The target is eukaryotic translation initiation factor 5 from an unclassified Chryseobacterium, possibly a single domain of it.

Target sequence: MSHSYLKKSQNTYDSGDVLRSNNMFNSSIHCYYYTCMQAMNHVFHIKENLTDSQIRDLSKTSESHNNAINRLVKIIGLSSRNALTVDLMKLKEKRQLADYREFLLDDDDSIESKGLCDNVMVQLNKIL

Starting nanobody, numbered sequentially like the target: EVQLVESGGGLVQAGGSLRLSCVASGITGGLKWMAWYRQPPGNERDWVATIFGERTAYADSVKGRFTVSRDNAKNTLYLQMNSLEPEDTATYYCWDITRQIWGQGTLVTVSS

Co-folded model of the target and the binder:
């Protein structure tokens, strides 16, 4: 059960790479953001004993996403975690632009989003 | 069945170098989210380095001396350890974070 969120996270990341390689940059950014959110769901499942239904509710709105990020920061408990929060918030903003605005983002936006995703993921291992 | 097997440990003098390998078998899709941990004698397992995508992160105690890398054609994770110090003495473990699988470890002993 708990491994499904990590496997979904990896599948979403790989999907983002495929989309980026096919110049589908808005969709790739969506995937890089949700890579992080799915990995965070694993943390919530194992550290806070949340049910699948409760986890599903955490990401239904933008405010719920901010609350999920704040929840993660509390769990991590390290003095230098501000970089993690900044990267997550930047990535969330990019995903909002990619999902909800009319203009098309470009390859540079996708590369930046992938880099933010990679940075978040290397920091999450400390609590897994 | 997925297995991780570390190798490359041994006895080395302070200032020396070692390259550890972690070979994965029984996997599809390559090595994605991987880490090295170490357990000094009588102590808890400590984080050393992580690789995900094109990013790496390192514990402060090893920054500039250790480099993590992977070769997905060989399903192998590496840890290059330079300028070794006696404090680096530990059993080193690789961890496939996505699959939640640990290797069995390889012992590194750094003598004065």
């Amino acid at each position: 059960m708990s491994h499904s969120y990590l496997k979904k996270s990896q599948n979403t990341y790989d999907s983002g790479d495929v989309l980026r390689s096919n110049n589908m940059f808005n969709s790739s950014i969506h995937c890089y953001y949700y890579t992080c959110m799915q990995a965070m769901n694993h943390v919530f499942h194992i550290k806070e004993n949340l049910t699948d239904s409760q986890i599903r509710d955490l990401s239904k709105t933008s405010e719920s996403h901010n609350n999920a990020i704040n929840r993660l920061v509390k769990i991590i408990g390290l003095s230098s975690r501000n970089a993690l929060t900044v990267d997550l918030m930047k990535l969330k903003e990019k995903r909002q632009l990619a999902d909800y605005r009319e203009f098309l983002l470009d390859d540079d936006d996708s590369i930046e989003s992938k880099g933010l995703c990679d940075n978040v993921m290397v920091q999450l291992n400390k609590i897994l | 069945e997925v297995q991780l097997v570390e190798s490359g440990g041994g006895l080395v003098q302070a200032g020396g170098s070692l390259r550890l390998s972690c070979v994965a078998s029984g996997i599809t899709g390559g090595l994605k989210w991987m880490a090295w941990y170490r357990q000094p004698p009588g102590n808890e397992r400590d984080w050393v380095a992580t690789i995900f995508g094109e990013r790496t992160a390192y514990a402060d105690s090893v920054k500039g001396r250790f480099t993590v890398s992977r070769d997905n054609a060989k399903n192998t994770l590496y840890l290059q350890m330079n300028s070794l110090e006696p404090e680096d003495t530990a059993t080193y473990y690789c961890w496939d974070i996505t699959r939640q699988i640990w290797g069995q470890g390889t012992l590194v002993t750094v003598s004065s």

All structures and binding changes here are computed from predicted interfaces, not measured.

## Design 1: E54D/T98D

Q: In the starting binder, CDR2's Glu54 forms a backbone hydrogen bond with target Asp118, and CDR3's Thr98 rests against target Gln10. Is E54D/T98D predicted to help or harm binding?

A: It harms it greatly. The model cannot place this binder reliably, so neither swap can be singled out. The starting binder remains the template, the best design so far and the base for further swaps.

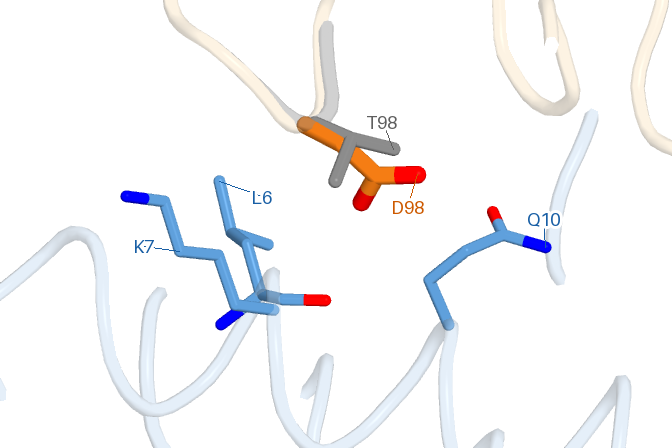
T98D overlaid on the template's pose near Leu6, Lys7 and Gln10, with the old side chain gray, the new one orange and target residues blue. These views use one predicted model apiece and draw its polar contacts as dashes; only those that persist from model to model count as bonds in the text.

## Design 2: F52W

Q: CDR2's Phe52 lies against target Tyr13, Asp118 and Met121. Is the F52W variant predicted to bind more tightly than the template?

A: No, less tightly. Trp52 keeps Tyr13 and Met121 but leaves Asp118, and binder Thr50 stops packing against target Asn125. The larger ring probably fits less well between the helices. The template stays.

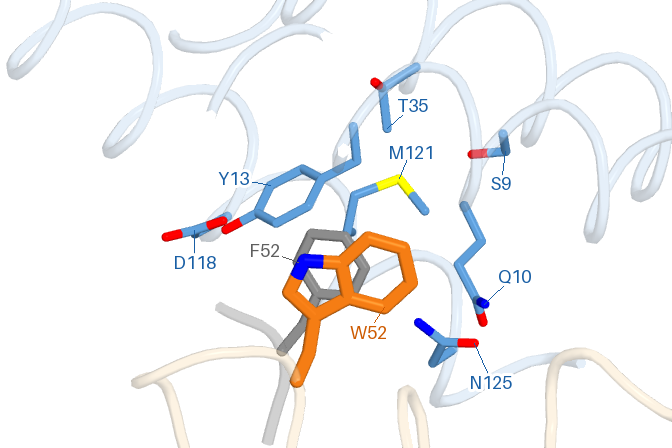
F52W with target Tyr13, Asp118, Met121 and Asn125.

## Design 3: Q100D

Q: Gln100 in CDR3 touches target His3 and Leu6. Does Q100D improve predicted binding?

A: No, it binds worse and is dropped. Asp100 makes no lasting contact, probably because it is too short to reach these residues.

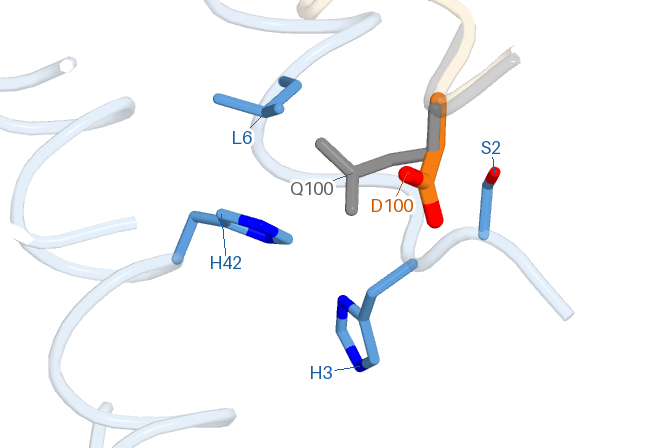
Q100D with target His3, Leu6 and His42.

## Design 4: F52P

Q: Is F52P, which replaces the binder's ring against target Tyr13, Asp118 and Met121, likely to gain or lose affinity?

A: It is likely to lose a great deal, so Phe52 stays. Pro52 touches only Asp118. Binder Trp95 gains a hydrogen bond to target Asn125, while Thr50 loses its packing there. Proline presumably cannot fill the ring's space and may also strain the loop.

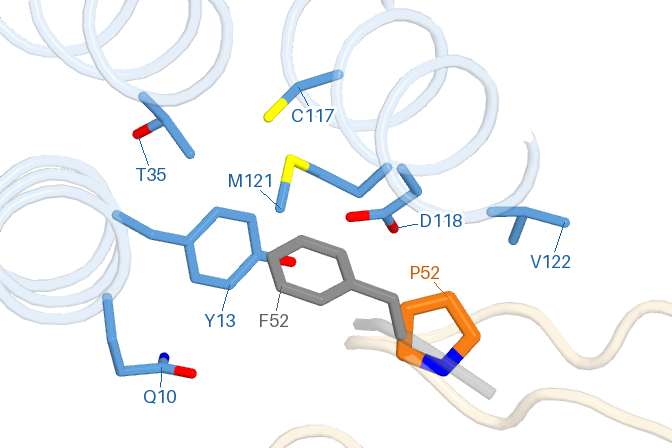
F52P with target Tyr13, Asp118 and Met121.

## Design 5: T50Y

Q: CDR2's Thr50 nestles against target Val122 and Asn125 and hydrogen-bonds to the latter. Is predicted binding preserved with T50Y?

A: No, it is sharply reduced, and Thr50 stays. Tyr50 touches both residues, but its hydrogen bond goes to Asn125's backbone. The ring may be too bulky this close to the helix.

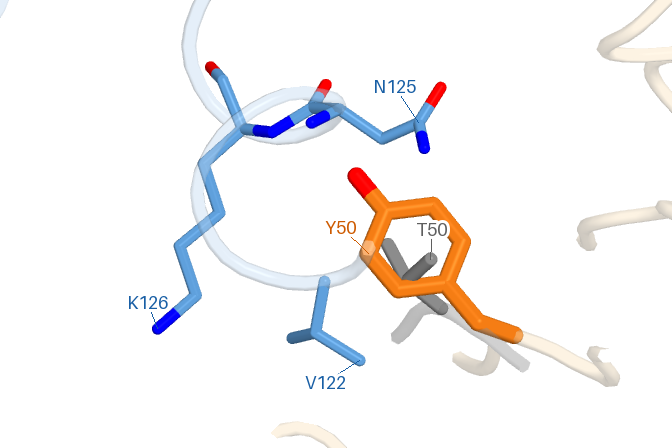
T50Y with target Val122, Asn125 and Lys126.

## Design 6: E54A/W95Y

Q: Binder Glu54 has its backbone bond to target Asp118, and CDR3's Trp95 covers target Leu128. Does E54A/W95Y help or harm predicted binding?

A: It harms it badly, and neither swap is kept. Ala54 only grazes Asp118, and Tyr95 has no consistent contact. Losing the hydrogen bond, the hydrophobic cover on Leu128, or both could be responsible.

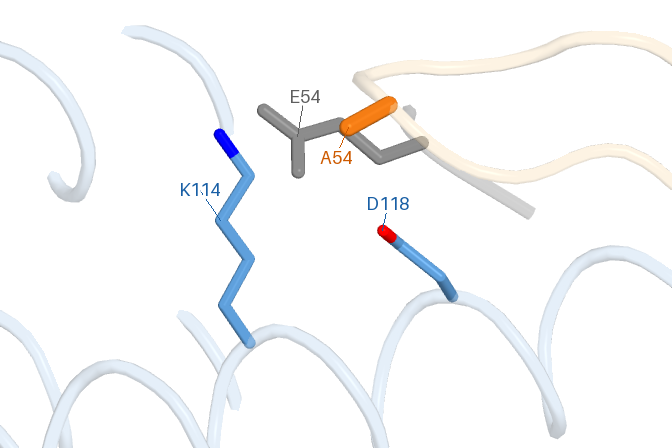
E54A with target Lys114 and Asp118.

## Design 7: E54D/T98G

Q: With binder Glu54 bonded to target Asp118 and Thr98 against target Gln10, is E54D/T98G expected to bind more tightly?

A: No, less tightly, so the template stands. Asp54 forms a salt bridge with target Lys114 in place of the backbone bond, and Gly98 merely brushes Gln10 and its neighbors. Binder Arg55 gains a salt bridge with Asp118, and Gln100 a hydrogen bond to target His42. These gains apparently fail to repay the losses.

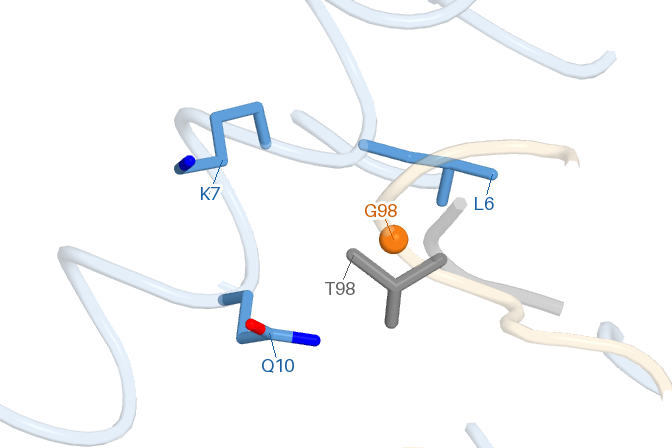
T98G with target Leu6, Lys7 and Gln10.

## Design 8: I97T

Q: CDR3's Ile97 leans on target Asn125 and Leu128. Does I97T raise predicted binding?

A: No, it stays about the same, and the template is unchanged. Thr97 still meets Leu128 and hydrogen-bonds to Asn125. The polar bond may offset the smaller hydrophobic surface.

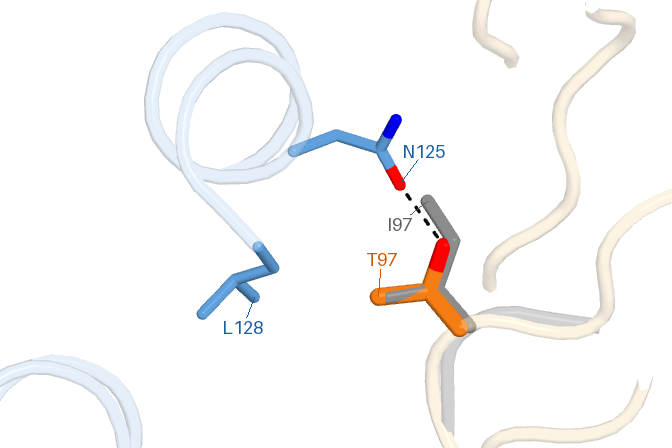
I97T with target Asn125 and Leu128.

## Design 9: G53P/I97L

Q: CDR2's Gly53 skims target Tyr13 and Asp118, while Ile97 contacts target Asn125 and Leu128. Is G53P/I97L likely to gain or lose affinity?

A: It is likely to lose affinity and is set aside. Pro53 settles against Tyr13, and Leu97 keeps isoleucine's partners. Binder Glu54, Trp95 and Gln100 gain polar contacts, while Thr50 loses its packing on Asn125. Proline may distort CDR2, but the contacts give no clear explanation.

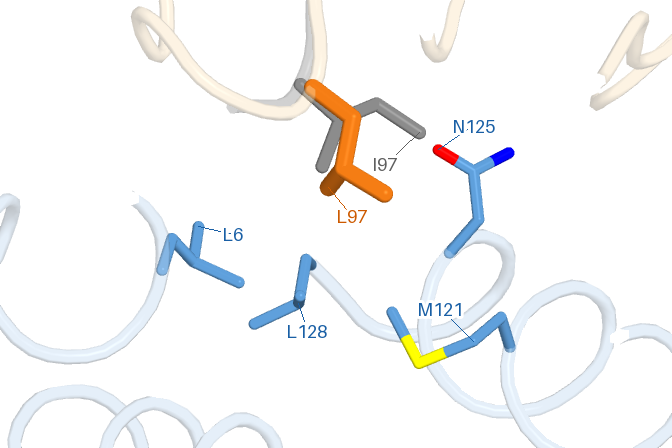
I97L with target Leu6, Asn125 and Leu128.

## Design 10: A57R/T98S

Q: CDR2's Ala57 sits against target Val122, and Thr98 against target Gln10. Is modelled binding preserved with A57R/T98S?

A: No, it is greatly reduced, and both swaps are dropped. No trustworthy pose emerges. A long, charged arginine might crowd hydrophobic Val122, but that is a guess, and the serine could also matter.

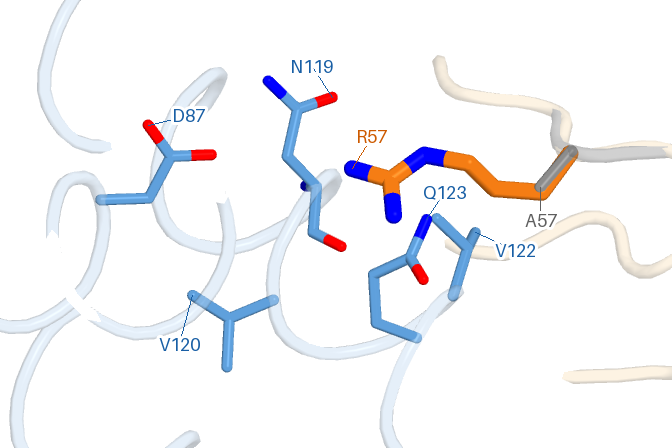
A57R overlaid on the template's pose near target Asn119, Val122 and Gln123.

## Design 11: R55S/Q100E

Q: CDR2's Arg55 lies along target Asp118 and Asn119, hydrogen-bonding to the latter, and Gln100 touches target His3 and Leu6. Is R55S/Q100E predicted to help or harm binding?

A: It helps, and this becomes the template. Ser55 keeps arginine's contacts, adds a hydrogen bond to Asn119's backbone and reaches target Val122. Glu100 rests on Leu6. A small hydroxyl side chain may tuck closer to the helix, and glutamate retains glutamine's length, but the credit cannot be divided.

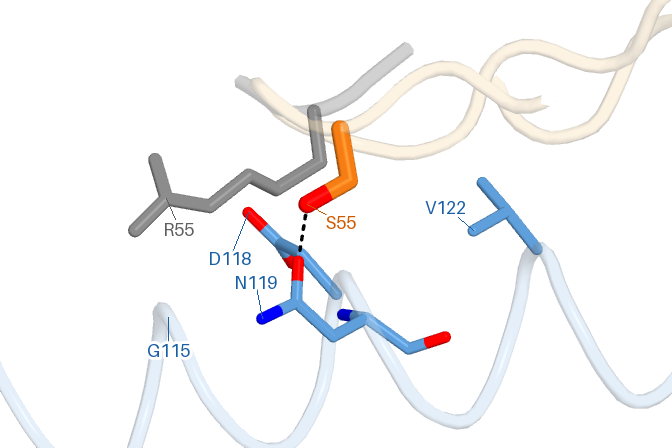
R55S with target Asp118, Asn119 and Val122.

## Design 12: I97V

Q: In the new template, binder Ile97 rests on target Asn125. Is the I97V variant predicted to bind more tightly?

A: Yes, more tightly, and it becomes the template. Val97 only lightly touches target Leu6, Asn125 and Leu128. Binder Thr98 gains a hydrogen bond to target Gln10, while CDR1's Trp33 loses one to target Met121's backbone. The smaller side chain may let CDR3 settle better, since valine itself adds little contact.

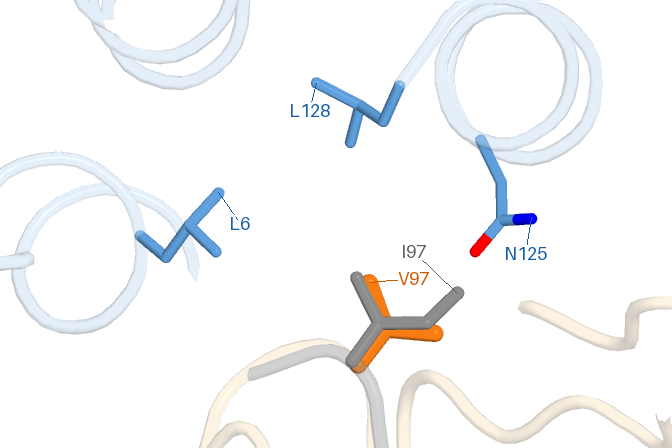
I97V with target Leu6, Asn125 and Leu128.

## Design 13: F52L/A57G

Q: Binder Phe52 contacts target Tyr13, Asp118 and Met121, and Ala57 contacts Val122. Does F52L/A57G improve predicted binding?

A: No, it binds far worse and is discarded. Leu52 keeps the ring's partners, but Gly57 hardly reaches Val122. Binder Ser55 also leaves Val122, Glu54 loses its backbone bond and Trp33 leaves target Ala39, although framework Tyr37 gains a hydrogen bond to Asn125. Trimming both side chains probably loosens CDR2's fit.

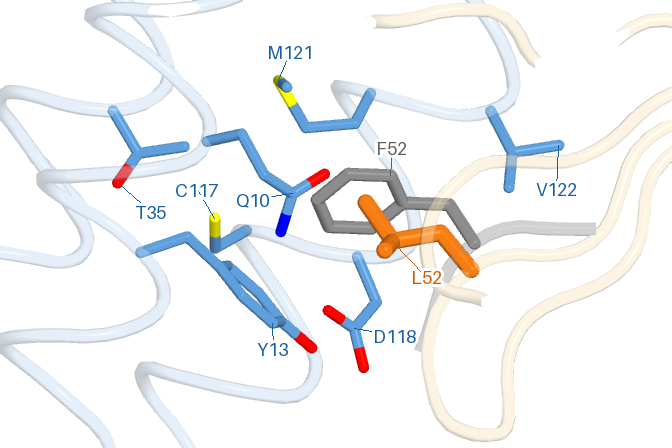
F52L with target Tyr13, Asp118 and Met121.

## Design 14: E54D/S55R

Q: Binder Glu54 bonds through its backbone to target Asp118, while Ser55 touches Asp118 and Val122 and hydrogen-bonds to Asn119. Is E54D/S55R likely to gain or lose affinity?

A: It is likely to lose affinity, so the template stays. Asp54 keeps the backbone bond but brings its negative charge near Asp118. Arg55 still bonds to Asn119, though no longer to its backbone. Repulsion and the missing bond could each contribute.

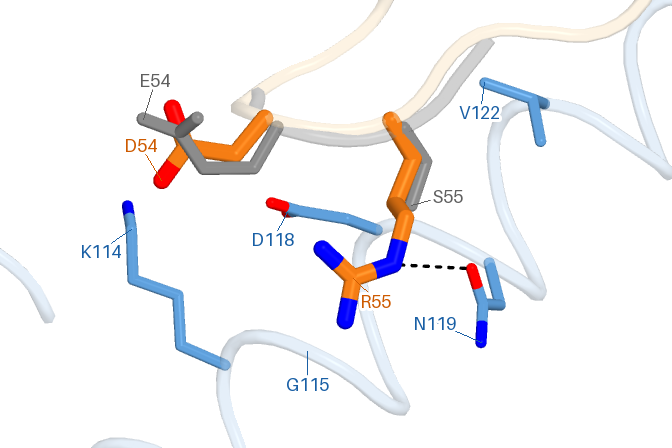
E54D/S55R with target Lys114, Asp118, Asn119 and Val122.

## Design 15: T56W

Q: CDR2's Thr56 makes only glancing contact with target Val122. Is predicted binding preserved with T56W?

A: No, it is reduced, and Thr56 stays. Trp56 likewise just grazes Val122, so its bulk adds no packing. The contacts do not explain the decline.

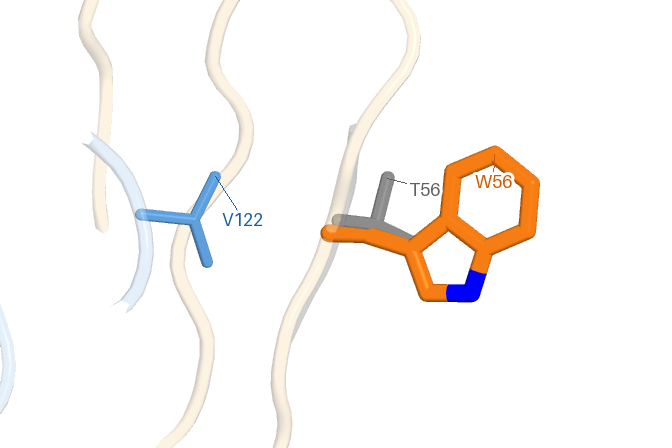
T56W with target Val122.

## Design 16: T50M

Q: Binder Thr50 touches target Val122 and hydrogen-bonds to Asn125. Does T50M help or harm modelled binding?

A: It harms it and is dropped. Met50 touches both residues but lacks the hydrogen bond. Binder Lys32 and Trp47 gain some packing, while Trp33 leaves target Ala39 and Asn125, and Thr98 leaves Leu6. The extra length and missing hydroxyl are plausible causes.

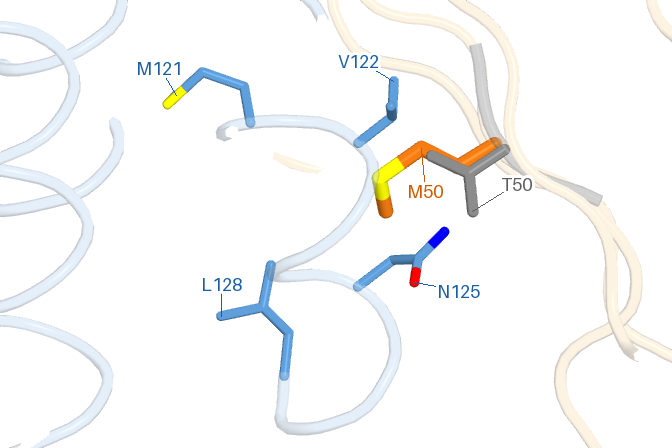
T50M with target Met121, Val122 and Asn125.

## Design 17: V97T

Q: Binder Val97 lightly brushes target Leu6, Asn125 and Leu128. Is the V97T variant expected to bind more tightly?

A: No, about as tightly, and Val97 stays. Thr97 hydrogen-bonds to Asn125, while binder Thr98 loses its bond to Gln10. The side chains have similar shapes, and the exchanged bonds may roughly cancel.

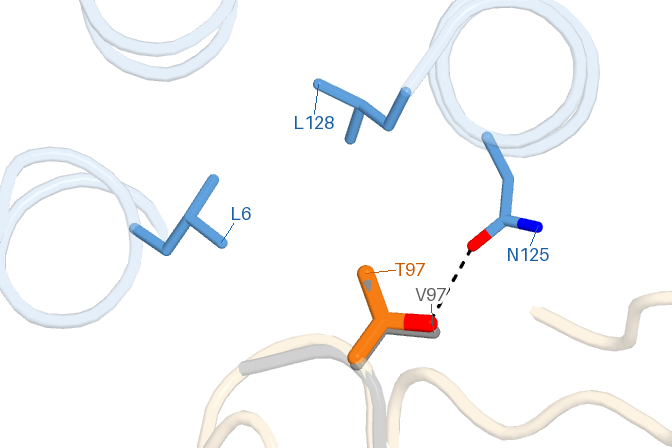
V97T with target Leu6, Asn125 and Leu128.

## Design 18: T50H

Q: Does T50H, replacing the binder threonine that touches target Val122 and bonds to Asn125, raise predicted binding?

A: No, it binds much worse and is not kept. His50 touches both residues without the hydrogen bond. Binder Ser55 loses its bond to Asn119's backbone, and Thr98 leaves Leu6. As with tyrosine, a rigid ring seems to suit this spot even less than flexible methionine.

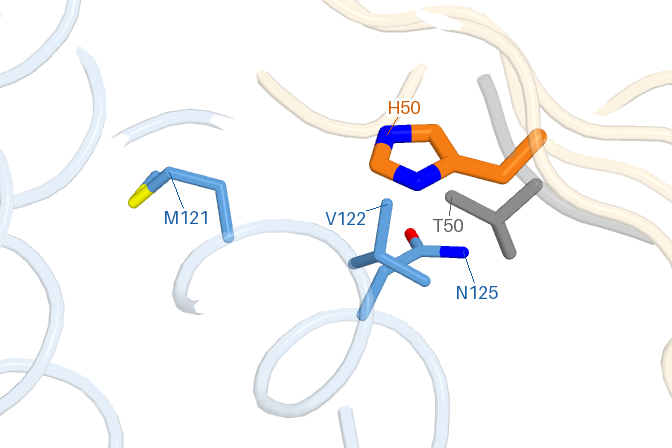
T50H with target Met121, Val122 and Asn125.

## Design 19: G53R

Q: Binder Gly53 has only faint contact with target Tyr13 and Asp118. Is G53R likely to gain or lose affinity?

A: It is likely to lose affinity, so Gly53 stays. Arg53 hydrogen-bonds to target Gln10, lies against Tyr13 and forms a salt bridge with Asp14, and binder Phe52 and Glu100 also gain contacts. However, Lys32 leaves Gln10, Trp33 leaves Ala39 and Glu54 loses its backbone bond. Arginine may win its contacts by disturbing the existing fit.

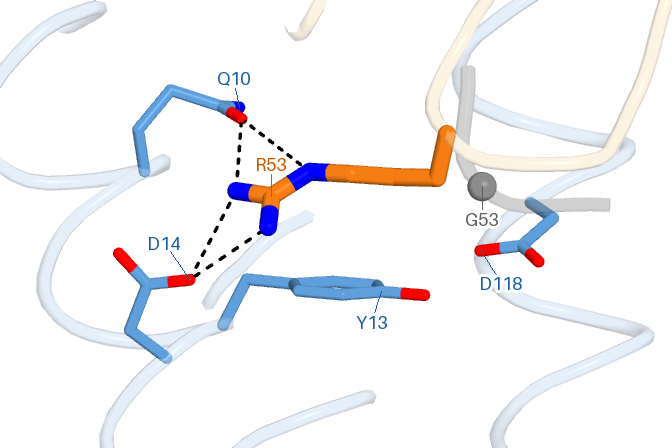
G53R with target Gln10, Tyr13, Asp14 and Asp118.

## What the predictions favor

The best design is Design 12, carrying R55S/I97V/Q100E. It is predicted to bind far better than the starting nanobody, with a confidently modelled interface.

Final sequence: EVQLVESGGGLVQAGGSLRLSCVASGITGGLKWMAWYRQPPGNERDWVATIFGESTAYADSVKGRFTVSRDNAKNTLYLQMNSLEPEDTATYYCWDVTREIWGQGTLVTVSS

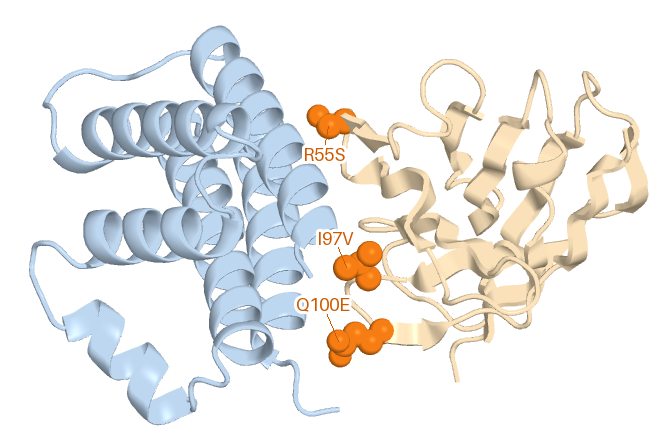
The final complex, with the target pale blue, the binder pale orange and the changed side chains as orange spheres.

The predictions favor a compact CDR2 along the target helix from Asp118 to Asn125. Binder position 50 prefers small, hydrogen-bonding threonine, and position 52 a phenylalanine ring against Tyr13, Asp118 and Met121. Gly53, Glu54 with its backbone bond, Ser55 bonded to Asn119 and Ala57 against Val122 complete the fit, though the evidence for the last three comes from paired swaps.

In CDR1, Lys32 pairs with target Asp14, and Trp33 covers a largely hydrophobic patch including Leu6, Ala39, Met121 and Leu128. Framework Trp47 rests on Lys126. None of these was varied.

In CDR3, the predictions favor small, branched valine or threonine at 97, with Thr98 facing Gln10. Position 100 appears to need the length of glutamate or glutamine to reach His3 or Leu6.

They disfavor larger side chains at 50, tryptophan or proline at 52, arginine at 53, tryptophan at 56 and aspartate at 100. New salt bridges are no guarantee of better predicted binding when existing contacts are lost in exchange.